The target was a DUF4242 domain-containing protein: MPHVLAKLKNVPLETIKAILEKDKAFHASQGMYLEYLWQNADDENEVQFLFKIDNLDKTKALIHKLHTDALVQDLNANLPEMTYLK

The starting binder was a nanobody, numbered sequentially along its chain: QVKLEESGGGSVQAGGSLRLSCAASGHTYYIIDMGWFRQVPGKEREGVARIRADDGKTWYADSVRDRFTISQDNAKNTVYLQMNSLKLEDTAIYYCTLILYPKPGFIVLKNVWGQGTQVTVSS

Computed backbone of the complex, before any changes:
Amino acid sequence: MPHVLAKLKNVPLETIKAILEKDKAFHASQGMYLEYLWQNADDENEVQFLFKIDNLDKTKALIHKLHTDALVQDLNANLPEMTYLK
Amino acid sequence: QVKLEESGGGSVQAGGSLRLSCAASGHTYYIIDMGWFRQVPGKEREGVARIRADDGKTWYADSVRDRFTISQDNAKNTVYLQMNSLKLEDTAIYYCTLILYPKPGFIVLKNVWGQGTQVTVSS
């Protein structure tokens, strides 16, 4: 079952939790389902969260496009590092 | 674009107080988090305090808890840091920060940082 692990810096847990709750329906429409959310025990402003994903290649392409487009508009966009797992 | 204007820094004796202000202007509709980091030269930046824009919930670093208070005004574009019982170790450059989330999606955030304001605590 493919998954993607996201690591995001410079954001506290409660802020990302609120965003993930708000975006749940959008993620589900793209075949992404949040399973876990963690805060780094040594850095309260780093979070990691795990999505189960329906389609590895589709999700990779979509996220790549969204992140690439964001960086074109703002080189300093704060984007999660994505690790794909199968 | 969002711009930040910081004020209120300066020098104070240990035990004294300062109040920092940070006013945001421009495209501020999507601010979800406001806060303060500080940095001592040669050390990593340290989170000091944060406030969630929608419900006012706050977070503090352990080193400043009970001495510093973060707040926002009714206009929602200005954040304050009241710093009481200042210690020598509070000497640092203090940076105002905002987090914006303009569009729902795959967690594309924008962190905006102020230019920094010096706080110096002397004995």
């Amino acid at each position: 079952m493919p998954h993607v692990l996201a690591k995001l810096k410079n954001v506290p847990l409660e802020t990302i939790k609120a965003i993930l709750e708000k975006d749940k329906a959008f993620h589900a429409s793209q075949g992404m389902y949040l399973e876990y959310l963690w805060q780094n025990a040594d850095d309260e402003n780093e979070v990691q969260f795990l999505f189960k994903i329906d389609n590895l290649d589709k999700t990779k392409a979509l996220i790549h496009k969204l992140h690439t487009d964001a960086l074109v508009q703002d080189l300093n966009a704060n984007l999660p590092e994505m690790t794909y797992l199968k | 674009q969002v711009k930040l204007e910081e004020s209120g820094g300066g020098s104070v004796q240990a035990g004294g107080s300062l109040r920092l202000s940070c006013a945001a202007s421009g495209h501020t509709y999507y601010i979800i988090d406001m806060g303060w980091f500080r940095q001592v030269p040669g050390k990593e930046r340290e989170g000091v305090a944060r406030i969630r824009a929608d419900d006012g919930k706050t977070w503090y670093a352990d080193s400043v808890r009970d001495r510093f208070t973060i707040s926002q005004d009714n206009a929602k574009n200005t954040v304050y840091l009241q710093m009481n019982s200042l210690k020598l170790e509070d000497t640092a450059i203090y940076y105002c920060t905002l987090i914006l989330y303009p569009k729902p999606g795959f967690i594309v955030l924008k962190n905006v940082w102020g230019q920094g304001t010096q706080v110096t605590v002397s004995s």

All structures and effects described here were computed, and none was confirmed by experiment.

Step 1 made D33A in CDR1, where the aspartate had packed against and hydrogen-bonded to target T15. The mutation produced far weaker predicted binding. The binder could no longer be placed reliably, suggesting that this polar contact helped anchor it.

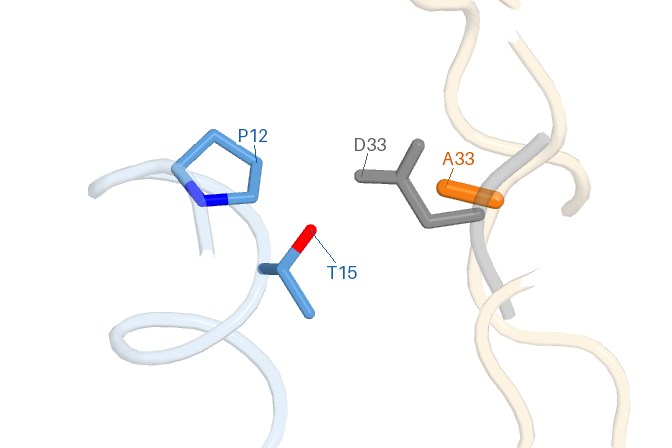
D33A beside target P12 and T15, with the old side chain gray, the new one orange and target residues blue. Only one of the repeated predictions is pictured each time, with dashes for its possible hydrogen bonds; the description keeps to bonds found in a majority of the models.

Step 2 made I107F in CDR3, where the isoleucine had touched target H27, F49 and P80. This likely made the nanobody a tighter binder in the prediction, and the variant became the current lead. Phenylalanine kept those contacts and added target I19, L20 and F51, apparently fitting the largely hydrophobic pocket better.

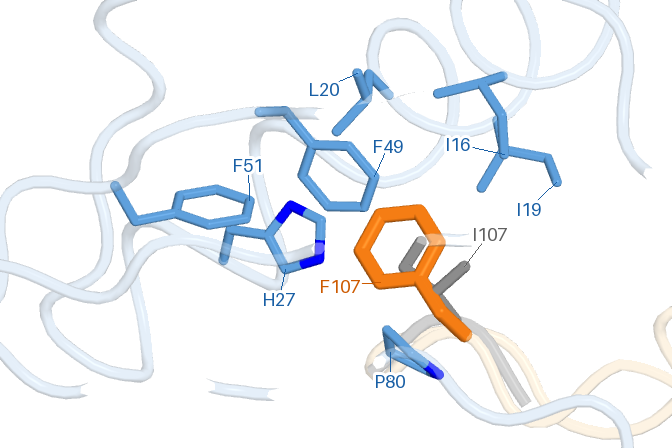
I107F among target I19, L20, H27, F49, F51 and P80.

Step 3 made P104G at a CDR3 proline that had only grazed target D23. The predicted result was a setback. The glycine backbone hydrogen-bonded to D23, while binder G105 lost its bonds to target D23 and H27. Added loop flexibility may have been costly in this design, though the cause was uncertain.

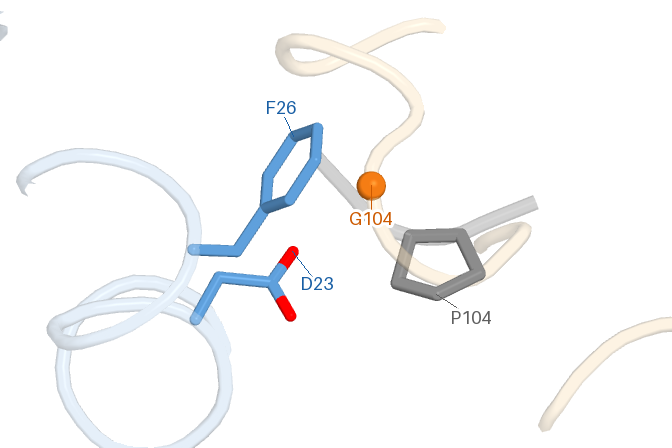
P104G beside target D23 and F26.

Step 4 made L109V in CDR3. The leucine had contacted target L8, V11 and N78 and shared a backbone hydrogen bond with N78. As modelled, the mutation probably left the binder holding the target less tightly. Valine kept the N78 interactions but seemed too short to reach the nonpolar L8 and V11.

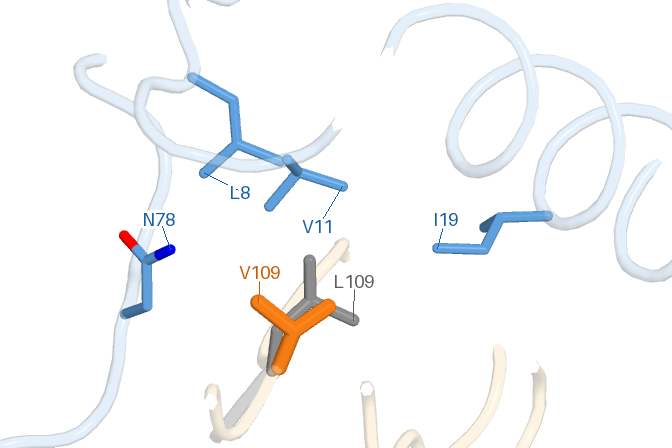
L109V among target L8, V11, I19 and N78.

Step 5 made Y29W at a CDR1 position without lasting target contact. It produced essentially unaltered predicted binding, and the current lead was retained. Tryptophan also found no steady partner, which probably explained why the choice of ring mattered little.

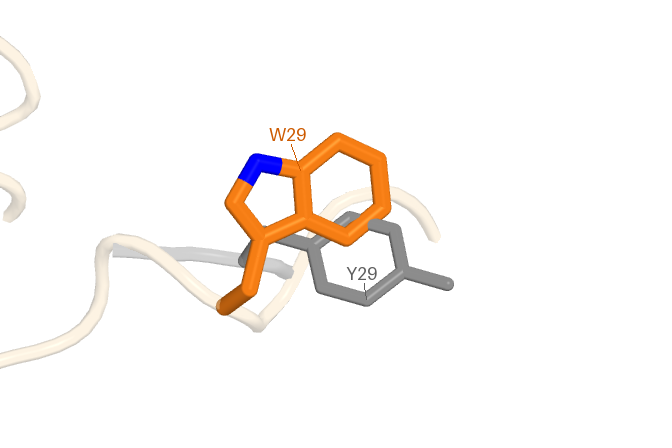
Y29W, with no target residue near enough to be drawn.

Step 6 combined D33E + R52L + L109P. Binder D33 had bonded to target T15, while R52 in CDR2 had bonded to the target E14 backbone and touched A18. Binder L109 had met target L8, V11 and N78. The combination was predicted to make a far looser binder. The pose shifted, E33 and L52 made no stable contacts, and P109 lay against target I19. Proline lacks a backbone amide hydrogen, which could explain the lost N78 bond, but no single mutation could be blamed.

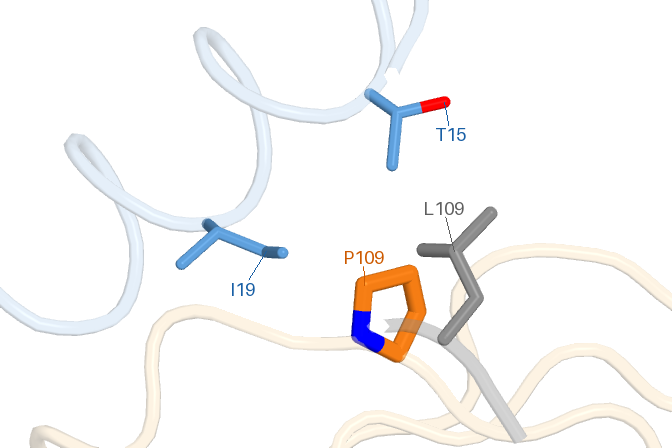
L109P near target T15 and I19, with the old binder laid onto the new pose.

Step 7 made F107L, replacing the ring that sat among target I19, L20, H27, F49, F51 and P80. The computed verdict was a neutral change, and F107 stayed. Leucine lost I19 and P80 but kept the rest, including L20 and F51, which isoleucine had missed. Hydrophobic shape therefore seemed to matter more than aromaticity.

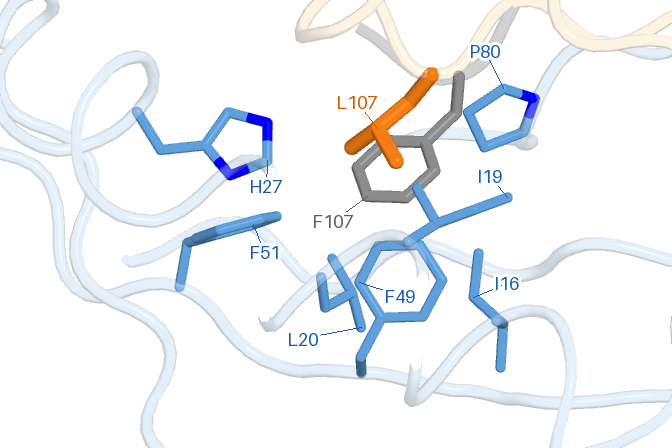
F107L among target I19, L20, H27, F49, F51 and P80.

Step 8 made F107Y, adding a hydroxyl to the ring in that same pocket. This was predicted to leave the binder gripping the target far less tightly. No reliable pose emerged, so contacts offered no explanation, although burying a polar group among nonpolar side chains is often costly.

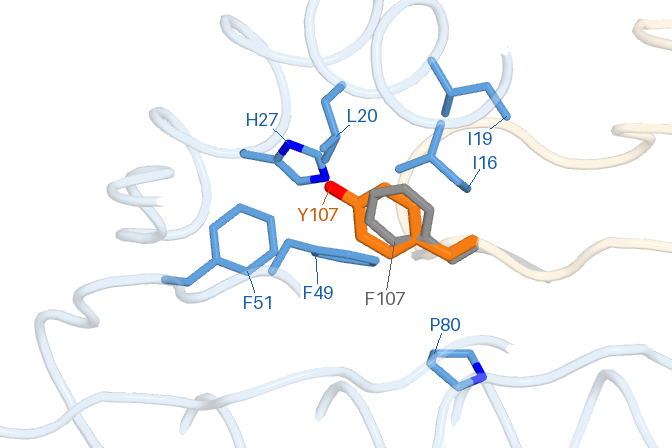
F107Y with target I19, L20, H27, F49, F51 and P80.

Step 9 combined D33E + Y101L + F107I. Binder D33 had bonded to target T15, Y101 in CDR3 had touched target I19 and bonded to D23, and F107 had filled the pocket. Together they produced far weaker predicted binding. E33 lost target T15, L101 only brushed its former partners, and I107 met target L8, I16, I19 and F49. Reversing step 2 probably contributed, but the individual costs could not be separated.

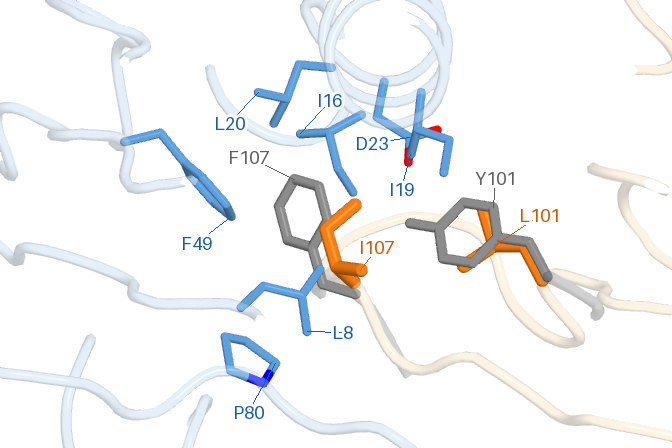
F107I and Y101L among target L8, I16, I19, L20, D23 and F49.

Step 10 made R52L alone, removing the arginine that had reached the target E14 backbone and A18. The nanobody was computed to be a tighter binder, and the mutation joined I107F in the current lead. Leucine rested against target E14 and T15, suggesting that compact packing served better here than a long, charged side chain. The loss in step 6 thus probably required the accompanying mutations.

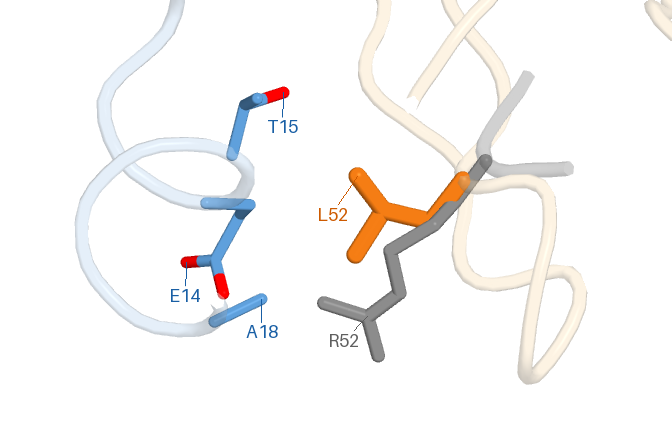
R52L beside target E14, T15 and A18.

Step 11 repeated L109V on the new lead, where leucine still touched target L8, V11 and N78. In predicted binding, it amounted to a setback. Valine again kept only N78, supporting the inference that side-chain reach mattered alongside the backbone bond.

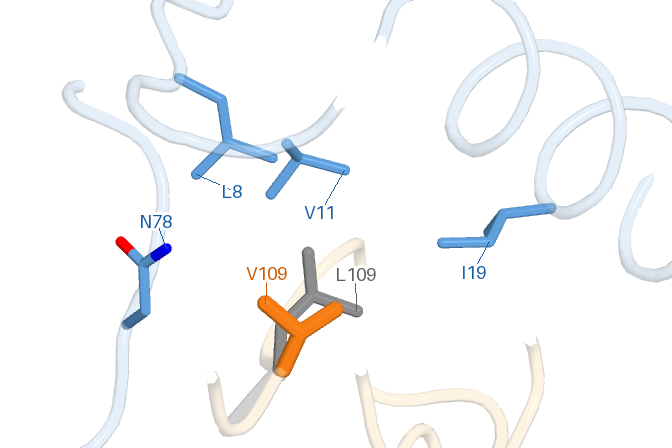
L109V with target L8, V11, I19 and N78.

Step 12 combined K57N + F106I + V108L. K57 in CDR2 had formed a salt bridge with target E14. In CDR3, F106 had contacted target F26, M32, L62, I63 and L66 and bonded through its backbone to H67, while V108 had touched target A70 and L79. The modelled binder held the target far less tightly. N57 lost the salt bridge, I106 moved into the pocket that had housed F107, and L108 moved to target L66. The loop appeared to have slipped out of register, though no mutation was tested alone.

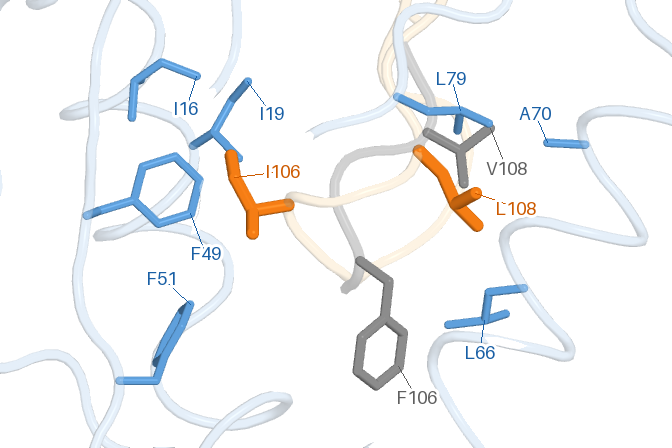
F106I and V108L among target I19, F49, F51, L66, A70 and L79.

Step 13 combined K57N + W59Y + F107Y. Binder K57 had paired with target E14, its CDR2 neighbor W59 had touched target E44, and F107 had occupied the pocket. The set produced weaker predicted binding. N57 lost contact, Y59 met target E14, and Y107 sat in the pocket with a hydrogen bond to target H27. Tyrosine could therefore fit, but its new bond may not have repaid the burial of its hydroxyl and the lost salt bridge.

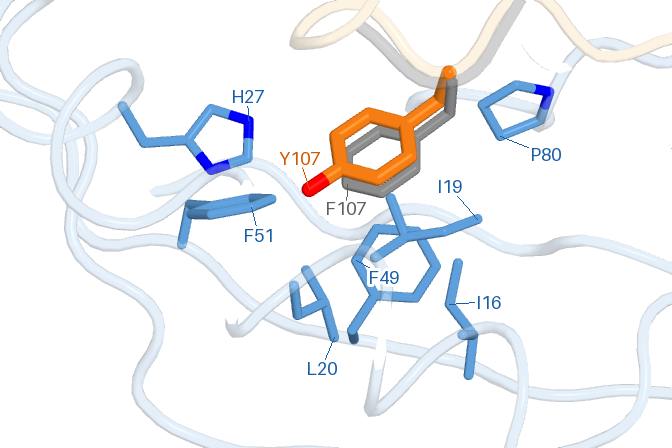
F107Y among target I16, I19, L20, H27, F49 and F51.

Step 14 repeated P104G, with the proline now lightly touching target D23 and F26. The binder was predicted to be neither tighter nor looser, and proline stayed. As in step 3, G104 bonded to target D23 while binder G105 lost its bonds, so that exchange did not explain the differing outcomes.

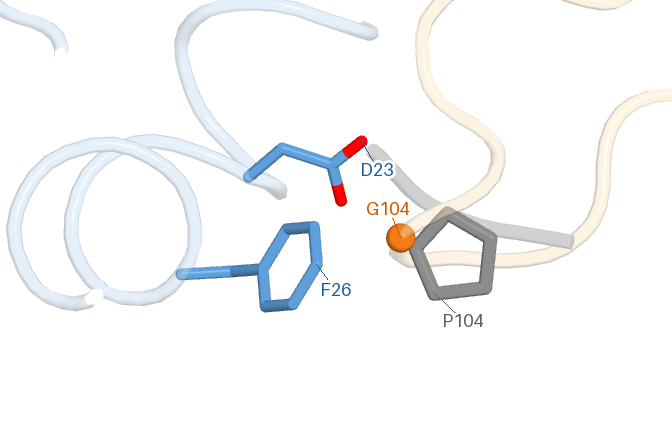
P104G near target D23 and F26.

Step 15 combined Y101F + P102K + K103P in CDR3. Y101 had packed against target I19 and D23 and hydrogen-bonded to D23, whereas the other two had no steady contacts. The predicted result was an improvement, and all three entered the current lead. F101 touched target I19 and K22, K102 stayed free, and P103 grazed target D23. Binder Y30 also gained a hydrogen bond to target K22. Moving the proline may have reshaped the loop, but the credit belonged to the set.

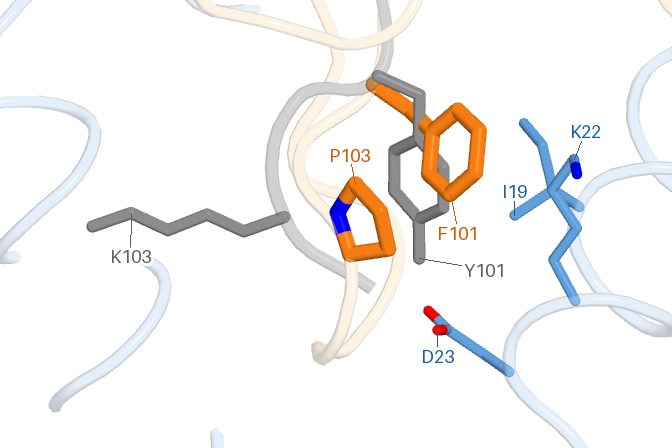
Y101F and K103P beside target I19, K22 and D23.

Step 16 made G105N at the CDR3 glycine whose backbone bonded to target D23 and H27. This was expected to leave the binder attached far less tightly. Both bonds survived, but neighboring F106 traded target A6 and F49 for F26, Q30 and L62. Glycine may have allowed a loop conformation that asparagine disfavored.

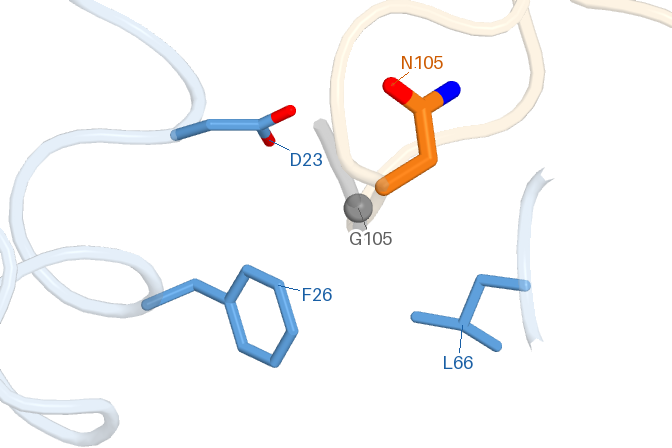
G105N near target D23, F26 and L66.

The best design came from step 15 and carried R52L + Y101F + P102K + K103P + I107F. It had a confidently modelled interface and was predicted to bind far better than the start.

Its sequence was: QVKLEESGGGSVQAGGSLRLSCAASGHTYYIIDMGWFRQVPGKEREGVARILADDGKTWYADSVRDRFTISQDNAKNTVYLQMNSLKLEDTAIYYCTLILFKPPGFFVLKNVWGQGTQVTVSS

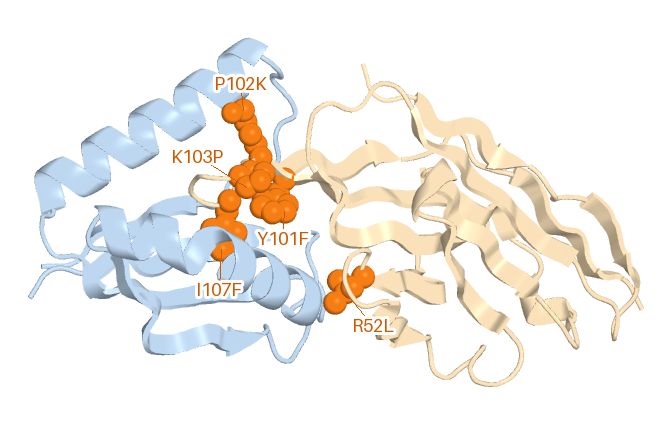
The final complex, with the target pale blue, the binder pale orange and side chains that differ from the start as orange spheres.

Against this target, the predictions favored a hydrophobic CDR3 segment, F106 through L109, secured by backbone hydrogen bonds. Binder position 107 did best with phenylalanine or leucine, position 109 with leucine long enough to reach target L8 and V11, and position 105 with glycine. F101, K102 and P103 were favored as a group. Outside CDR3, the predictions favored aspartate at 33 for bonding to target T15 and leucine at 52 for packing against target E14 and T15. Support for keeping binder K57, F106 and V108 came only from combined mutations. The choices they disfavored were alanine at 33, asparagine at 105, tyrosine or isoleucine at 107 and valine at 109, while glycine at 104 was at best neutral.